Engineer: The target is 2-amino-4-hydroxy-6-hydroxymethyldihydropteridine pyrophosphokinase from Alphaproteobacteria: MSSLYLIALGSNRRHAFYGAPGAVVRAAQEEVSAFGTVLARSPVTATAPIGAARRRFANAALVLETELAPSALLAACKRTEREFGRRRGQRWGDRVLDLDIVLWSGGIWRSGGPCSGLAIPHSAFRTRGFVLGPARAIAPDWRDPVSGITITQLHARLTRPRPLPR

The starting design is a 63-residue minibinder: QESFPDQGGDEAALLREVQKVFPGARVHIRKDFIRVEARDGLYVFLKDPDSIFRLIMRRLRRR

Predicted structure:
């Protein structure tokens, strides 16, 4: 039986073969089609440095239909990240690509122990504009099963000025 | 309509509700979502505990 997944993609390093972070993210969106059917791809966004941040970031999201269960999809994502990292010239250990499983059509997933490495929904996505922006472009009405509100509503909460106390 | 096995009354009722919104569309009912092939594109809808019609729009890039 197929599932839907919302996947976030990010890069903040050049790749020796693919080039700048935006090109890395676009290439990764194509490589994910090996796991199933990509139903939607967001545009790739570049995040300008603010404050102490000095690197450009590129971010995107996609919706994947696949028969892979959450743990099998995680393994496939981790393999893809490793393959992208192996082409970074001489810098050992740096990550060129991040793939995060943000949401799952089956709802909530936790690995079998309290120390597991996989949680869906992703534990930090609700406060990450670089996730919510691309996700809103392609899945605005996807409801977070934990908070009960949509990606559009989460994005609005994150970007709205807070009322002052009276 | 696809030759999808009827797995209970709620699936038949769900199909009728979806087809009211998308007349003539091909509707595929999956365990966790509904896939609708309508004249103007492909749509996917989550079956969530609060609503049968909580929606995710698949965005087809048409230019």
């Amino acid at each position: 039986m197929s599932s839907l997944y919302l996947i976030a993609l990010g890069s903040n390093r050049r790749h020796a073969f693919y080039g700048a972070p935006g090109a890395v993210v676009r290439a990764a969106q194509e490589e994910v089609s090996a796991f199933g059917t990509v139903l939607a791809r967001s545009p790739v966004t570049a995040t300008a440095p603010i404050g102490a941040a000095r690197r450009r970031f590129a971010n995107a999201a996609l919706v994947l239909e696949t028969e892979l269960a959450p743990s099998a999809l995680l393994a496939a994502c981790k393999r893809t990240e490793r393959e992208f990292g192996r082409r970074r010239g001489q810098r050992w250990g740096d990550r060129v690509l991040d793939l995060d499983i943000v949401l799952w059509s089956g709802g909530i997933w936790r690995s079998g122990g309290p120390c597991s490495g996989l949680a869906i929904p992703h534990s930090a996505f609700r406060t990450r504009g670089f996730v919510l922006g691309p996700a809103r472009a392609i899945a605005p009405d996807w409801r977070d099963p934990v908070s009960g509100i949509t990606i559009t509503q989460l994005h609005a909460r994150l970007t709205r000025p807070r009322p002052l106390p009276r | 309509q696809e030759s999808f096995p009827d797995q209970g009354g709620d699936e038949a009722a769900l199909l009728r509700e979806v087809q009211k919104v998308f007349p003539g569309a091909r509707v595929h009912i999956r365990k966790d979502f509904i896939r609708v092939e309508a004249r103007d594109g492909l749509y996917v809808f989550l079956k969530d505990p609060d609503s049968i019609f909580r929606l995710i729009m698949r965005r087809l890039r048409r230019r």

Where do they meet?

Analyst: The binder's strands cover a patch with nonpolar side chains, the target's Leu4 and Trp142, and charged ones, its Glu65, Asp141 and Arg143. The binder's Phe33 and Val44 lie against Leu4, and its Leu46 and Ile56 against Trp142. Its Arg35 and Asp48 form salt bridges with Glu65 and Arg143, respectively. Every structure and outcome here reflects how a prediction model sees the interface, and none is a laboratory measurement.

Engineer: What happens with K31R and F33Y?

Analyst: The modelled interaction gets weaker, so the starting design stays. In that design, Lys31 grazes the target's Met1, while Phe33 rests against the target's Ser2, Ser3, Leu4 and Glu65. Both mutations are conservative, yet the variant cannot be placed reliably, so contacts do not explain the loss.

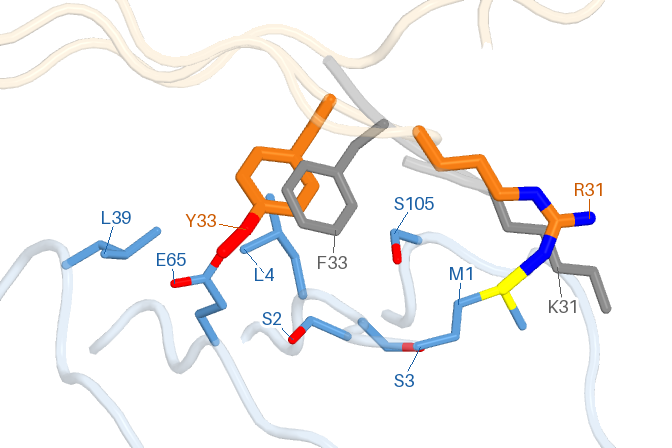
F33Y and K31R near the target's Met1, Leu4 and Glu65, with old side chains gray, new ones orange and target residues blue. The close-ups each come from a single predicted structure, whose polar contacts are dashed; some don't hold up in repeat predictions, and the text doesn't count them.

Engineer: And F33Y paired with D32T?

Analyst: Predicted binding is about unchanged, and neither mutation is kept. The binder shifts: Thr32 gives up the aspartate's contact with target Ser105, and Tyr33 sits against target Leu4 and Leu39. Both salt bridges go, but Arg35 gains a hydrogen bond to the Leu39 backbone, and contacts appear at target Ala40 and Pro140. Gains and losses may cancel.

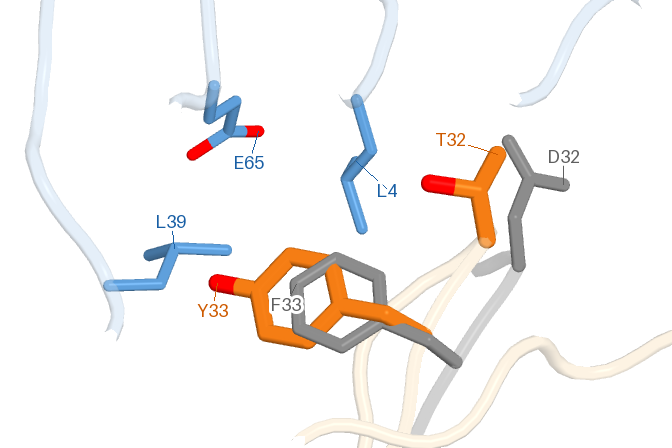
F33Y and D32T near target Leu4, Leu39 and Glu65, with the old binder laid onto the new pose.

Engineer: What about L42Y with D48N?

Analyst: This variant is less likely to bind, by the model, and is dropped. Leu42 only brushes target Leu39, and tyrosine may be too bulky there. Neutral asparagine also cannot keep Asp48's salt bridge to target Arg143. With no dependable pose, either explanation is tentative.

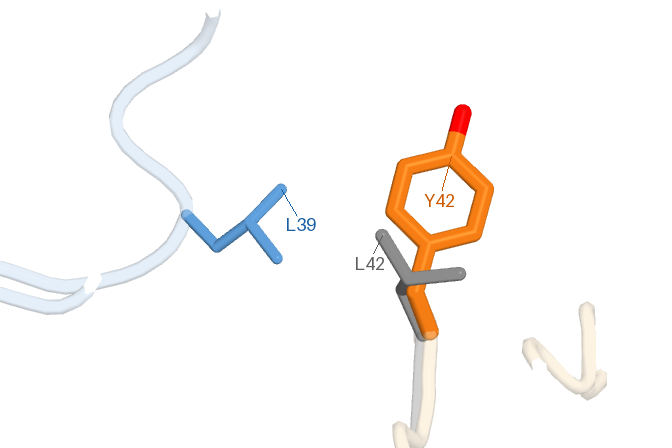
L42Y beside target Leu39, with the variant laid onto the earlier pose.

Engineer: How do I56E and R61V fare?

Analyst: They are predicted to strengthen binding, making this the best design so far. Ile56 lies against target Asp141 and Trp142, whereas Glu56 hydrogen-bonds to the backbone of target Arg143. A carboxylate is a good acceptor for an exposed loop amide. Elsewhere, the Asp48 salt bridge and Leu46's contact with target Ser105 disappear, as does a potentially repulsive approach of binder Arg54 to Arg143. Position 61 has no lasting contact, so Glu56 is the likelier cause, though the pair does not prove it.

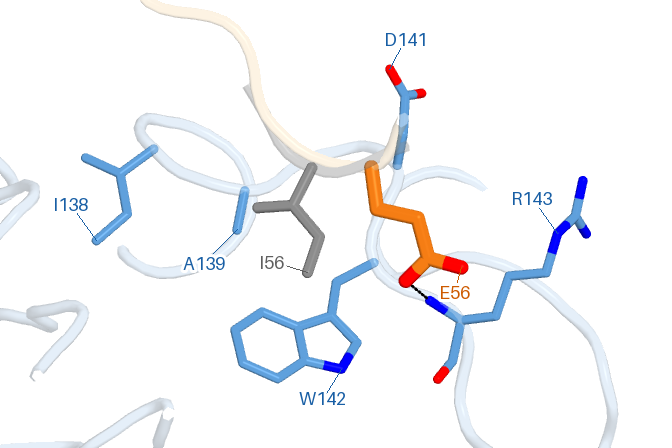
I56E beside target Asp141, Trp142 and Arg143.

Engineer: From there, what do V44W and L55N do?

Analyst: They weaken the modelled interaction and are discarded. Val44 touches target Leu4, and Leu55 hardly reaches target Asp141. A large indole may not fit where valine does, and asparagine is a poorer strand former than leucine, but there is no trustworthy pose to check either idea.

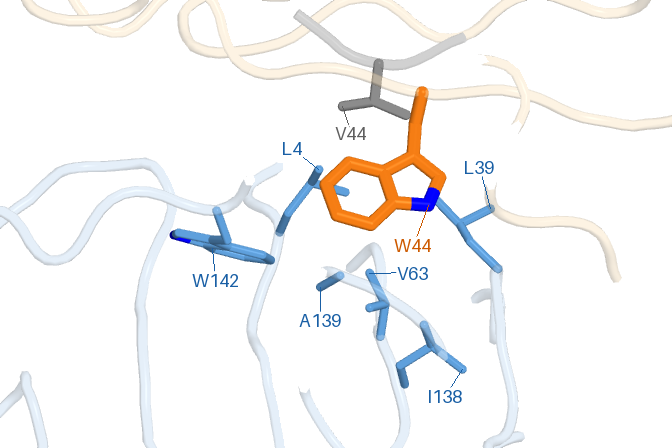
V44W with target Leu4, Val63 and Trp142.

Engineer: What about K31Y with F33S?

Analyst: Predicted binding gets much weaker, and both are left behind. In the best design so far, Lys31 rests on target Met1, and Phe33 covers target Ser2 through Leu4 and Glu65. Serine is too small to replace that ring, which plausibly explains why the variant finds no convincing placement, although Tyr31 may contribute.

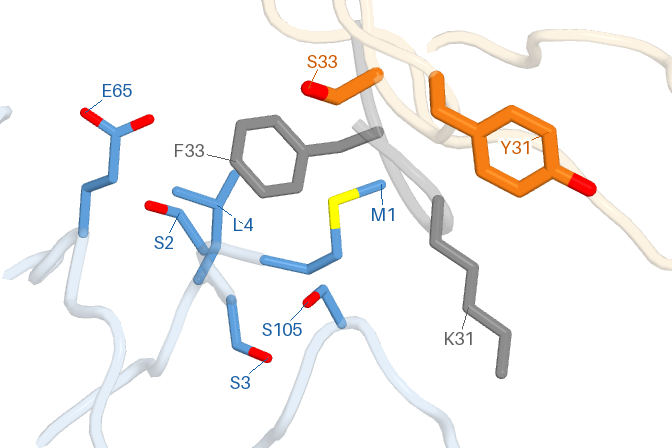
F33S and K31Y near target Met1, Ser2, Leu4 and Glu65.

Engineer: And M57L alone?

Analyst: The modelled interaction gets stronger, and Leu57 is carried forward. Methionine contacts target Val63, while leucine keeps that contact and adds target Ala139. Its branched, less flexible side chain seems to fit this small nonpolar surface better. As the only mutation, it gets the credit.

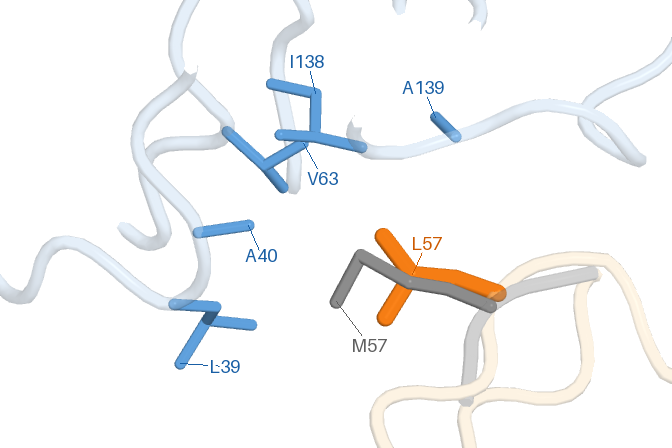
M57L beside target Val63 and Ala139.

Engineer: What comes of F33W with R35S?

Analyst: By the model, this variant is far less likely to bind, so it is set aside. Trp33 keeps most of the phenylalanine's contacts and hydrogen-bonds to the backbone of target Ser2. Ser35, however, loses the arginine's salt bridge to target Glu65 and its contact with target Leu39. The binder's Asp32 and Arg59 also lose contacts. Removing the long, positive side chain is a plausible cause, but it is not tested separately.

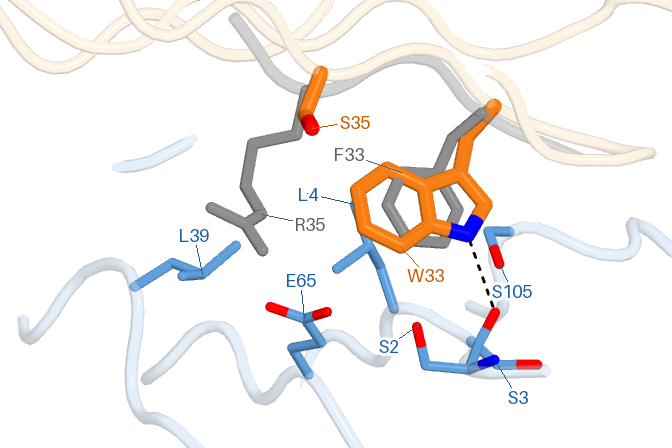
F33W and R35S near target Ser2, Leu39 and Glu65.

Engineer: What about F33Y with V61R?

Analyst: The pair is predicted to strengthen binding and joins the best design so far. Tyr33 retains the ring's contacts with target Ser2, Ser3, Leu4 and Glu65, and adds a hydrogen bond to Glu65, a natural partner for a hydroxyl. Binder Arg35 now also lies against that glutamate. The restored Arg61 makes no stable contact, which points toward tyrosine, although its earlier pairings suggest that any benefit depends on the surrounding sequence.

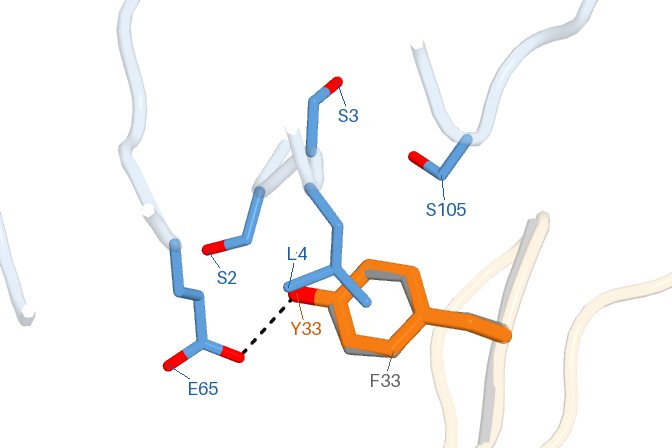
F33Y beside target Ser2, Ser3, Leu4 and Glu65.

Engineer: How does E56Y do?

Analyst: It weakens predicted binding, so Glu56 stays. Tyrosine lies against target Leu4, Asp141 and Trp142 but lacks the hydrogen bond to the target's Arg143 backbone. The binder's Asp32, Arg35 and Val44 lose packing too. Aromatic surface apparently does not make up for that polar anchor.

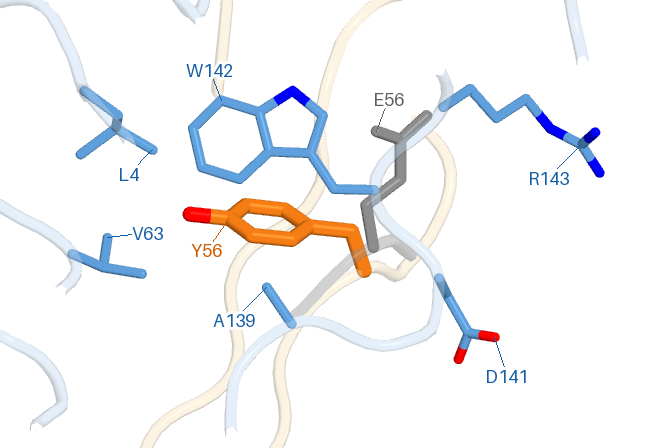
E56Y with target Leu4, Asp141, Trp142 and Arg143.

Engineer: And D32T together with E56I?

Analyst: The modelled interaction gets far weaker, and neither is retained. The binder adopts a different pose, in which Thr32 skims target Leu4 instead of meeting target Gly106 as Asp32 does. Ile56 has no persistent contact with the target. Two attachment points change together, so the blame cannot be divided.

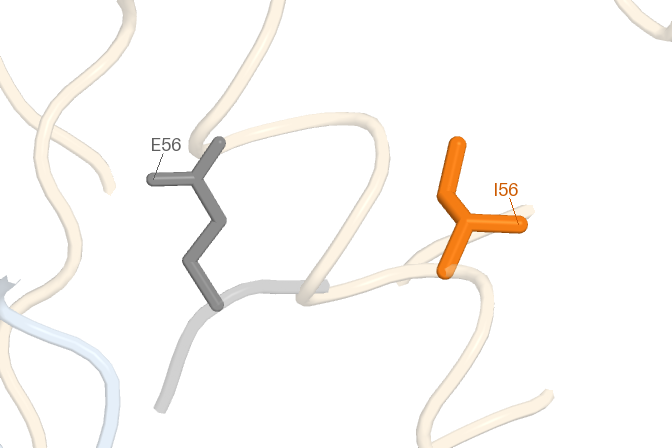
E56I with the old binder laid onto the new pose and no target residue near enough to draw.

Engineer: What do P49R and R59F do?

Analyst: They make the design more likely to bind, by the model, and both are carried forward. Arg59 contacts only target Ala40, whereas Phe59 spreads across target Leu39, Ala40 and Val63, a nonpolar patch that should suit a ring better than a charge. Binder Leu57 gains packing against target Trp142 as Glu56 loses it, and Arg35 leaves Leu39. Arg49 only grazes target Pro145, so phenylalanine looks more important, though it is not isolated.

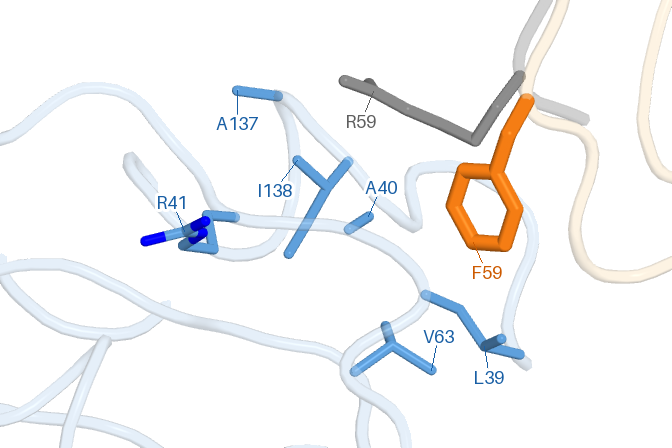
R59F beside target Leu39, Ala40 and Val63.

Engineer: What about A13I with E56I?

Analyst: These are predicted to weaken binding greatly and are dropped. The variant has no reliable pose. Ala13 sits in the binder's helix without a steady target contact, while Glu56 hydrogen-bonds to the target's Arg143 backbone and pairs its own backbone with that of target Trp142. That makes position 56 the stronger suspect.

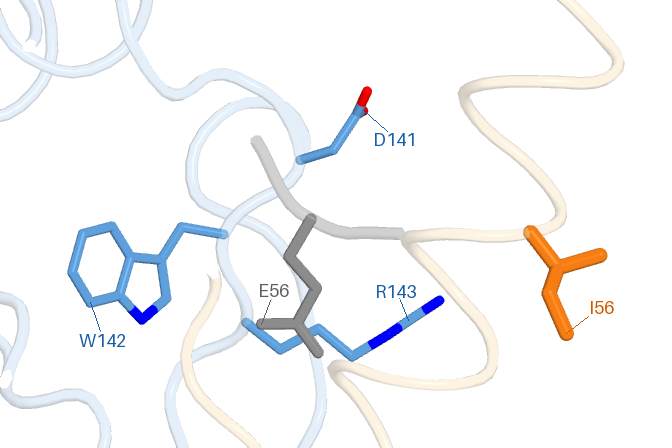
E56I near target Asp141, Trp142 and Arg143, with the double variant laid onto the earlier pose.

Engineer: And E56I by itself?

Analyst: Predicted binding again gets far weaker, so glutamate remains. The binder cannot be placed with confidence, which shows that E56I is enough without A13I. Isoleucine's side chain cannot accept a hydrogen bond, and losing that link may also undo the backbone pairing. The starting design accommodates Ile56, so the interface seems to have become more dependent on glutamate.

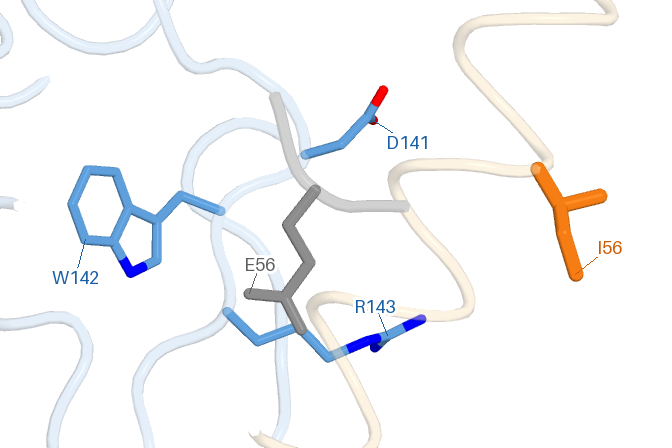
E56I alone, laid onto the earlier pose beside target Asp141, Trp142 and Arg143.

Engineer: What does D32L do?

Analyst: It makes the modelled interaction much weaker and is not kept. Asp32, in a binder loop, sits against target Gly106. Leucine only brushes target Met1, Ser105 and Gly106, and binder Arg35 loses its packing against target Glu65. Aspartate may help shape the loop, but these modest contact changes do not fully explain so large a loss.

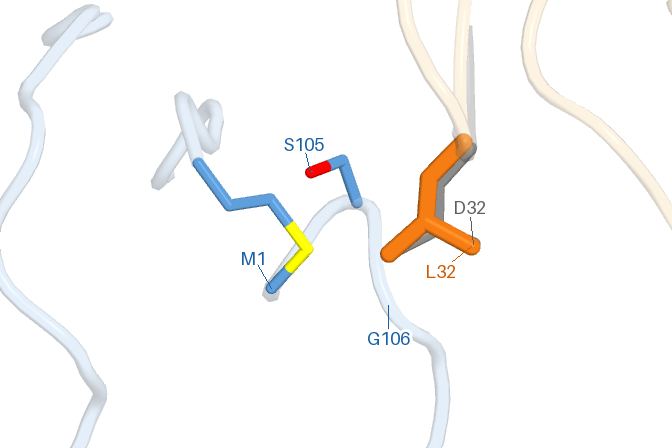
D32L near target Met1, Ser105 and Gly106.

Engineer: How about E56W with F59I?

Analyst: The model makes this variant far less likely to bind, and it is discarded. Trp56 rests on target Ser105 and Trp142 without the glutamate's hydrogen bonds. Ile59 scarcely reaches target Ala40, Val63 and Ile138. The binder shifts, and its Asp32, Tyr33 and Arg35 lose contacts, perhaps because a polar anchor and a nonpolar one are disturbed together.

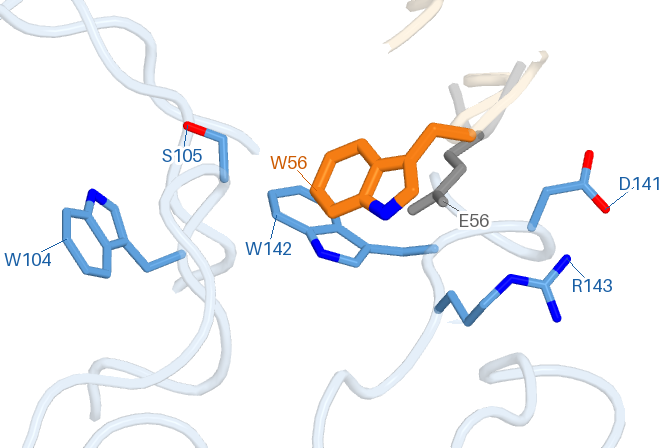
E56W with target Ser105, Trp142 and Arg143.

Engineer: And V44A with L57Y?

Analyst: Predicted binding weakens sharply, leaving the best design so far unchanged. Val44 now has only a glancing contact with target Leu4, but Leu57 nestles among target Val63, Ala139 and Trp142. Tyrosine may be too long and polar for that space, and alanine may destabilize the binder's strand. No credible pose emerges to distinguish these possibilities.

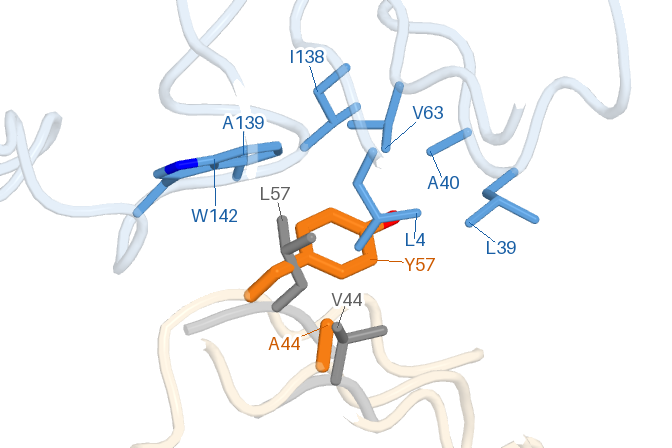
L57Y and V44A near target Leu4, Val63, Ala139 and Trp142.

Engineer: What happens with D32F and R58Y?

Analyst: The modelled interaction gets far weaker, and both are rejected. In a shifted pose, Phe32 extends beyond target Gly106 to Trp104 and Ser105. Tyr58 meets target Ile138 and Pro140, forming a backbone hydrogen bond with Ile138. But Arg58's salt bridge to target Asp141 is gone, along with Glu56's hydrogen bonds to target Trp142 and Arg143. The added contacts apparently cannot replace those polar links.

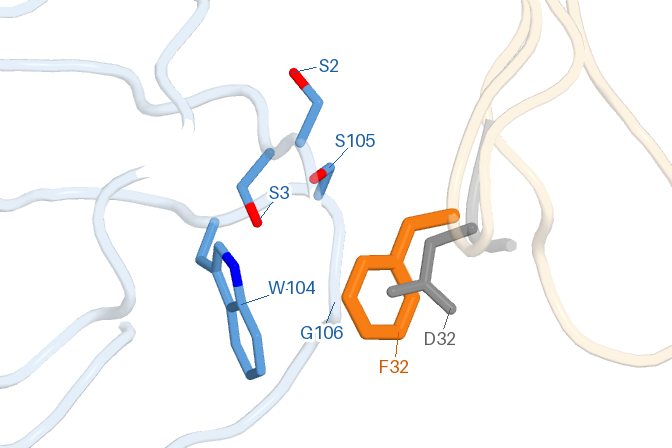
D32F beside target Trp104, Ser105 and Gly106.

Engineer: Which design is best overall?

Analyst: The one carrying F33Y, P49R, I56E, M57L and R59F, with position 61 back at its original arginine. It is predicted to bind far more strongly than the start, with a confidently modelled interface. Its sequence is: QESFPDQGGDEAALLREVQKVFPGARVHIRKDYIRVEARDGLYVFLKDRDSIFRLELRFLRRR

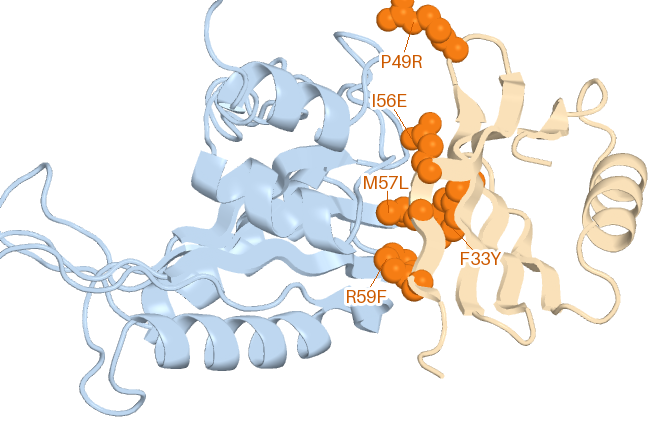
The whole complex, with the target pale blue, the binder pale orange and side chains that differ from the start as orange spheres.

Engineer: What does this target want from a binder?

Analyst: The predictions favor a fitted nonpolar center with polar anchors on either side. In the center, the binder's Leu57 and Phe59 cover the target's Leu39, Ala40, Val63, Ala139 and Trp142, supported by binder Leu42 and Leu46. On one side, binder Glu56 hydrogen-bonds to the target backbone at Trp142 and Arg143, while binder Arg58 pairs with target Asp141. On the other, an aromatic ring at binder position 33, apparently best as tyrosine, joins Arg35 in engaging target Glu65, with binder Asp32 against target Gly106.

The predictions most clearly disfavor trading Glu56 for a hydrophobic or aromatic residue, or Asp32 for leucine. Paired mutations also caution against shrinking positions 33, 35 or 59, putting large rings at 44 or 57, and removing the charge at 58. Extra packing is favored where it leaves the polar anchors in place.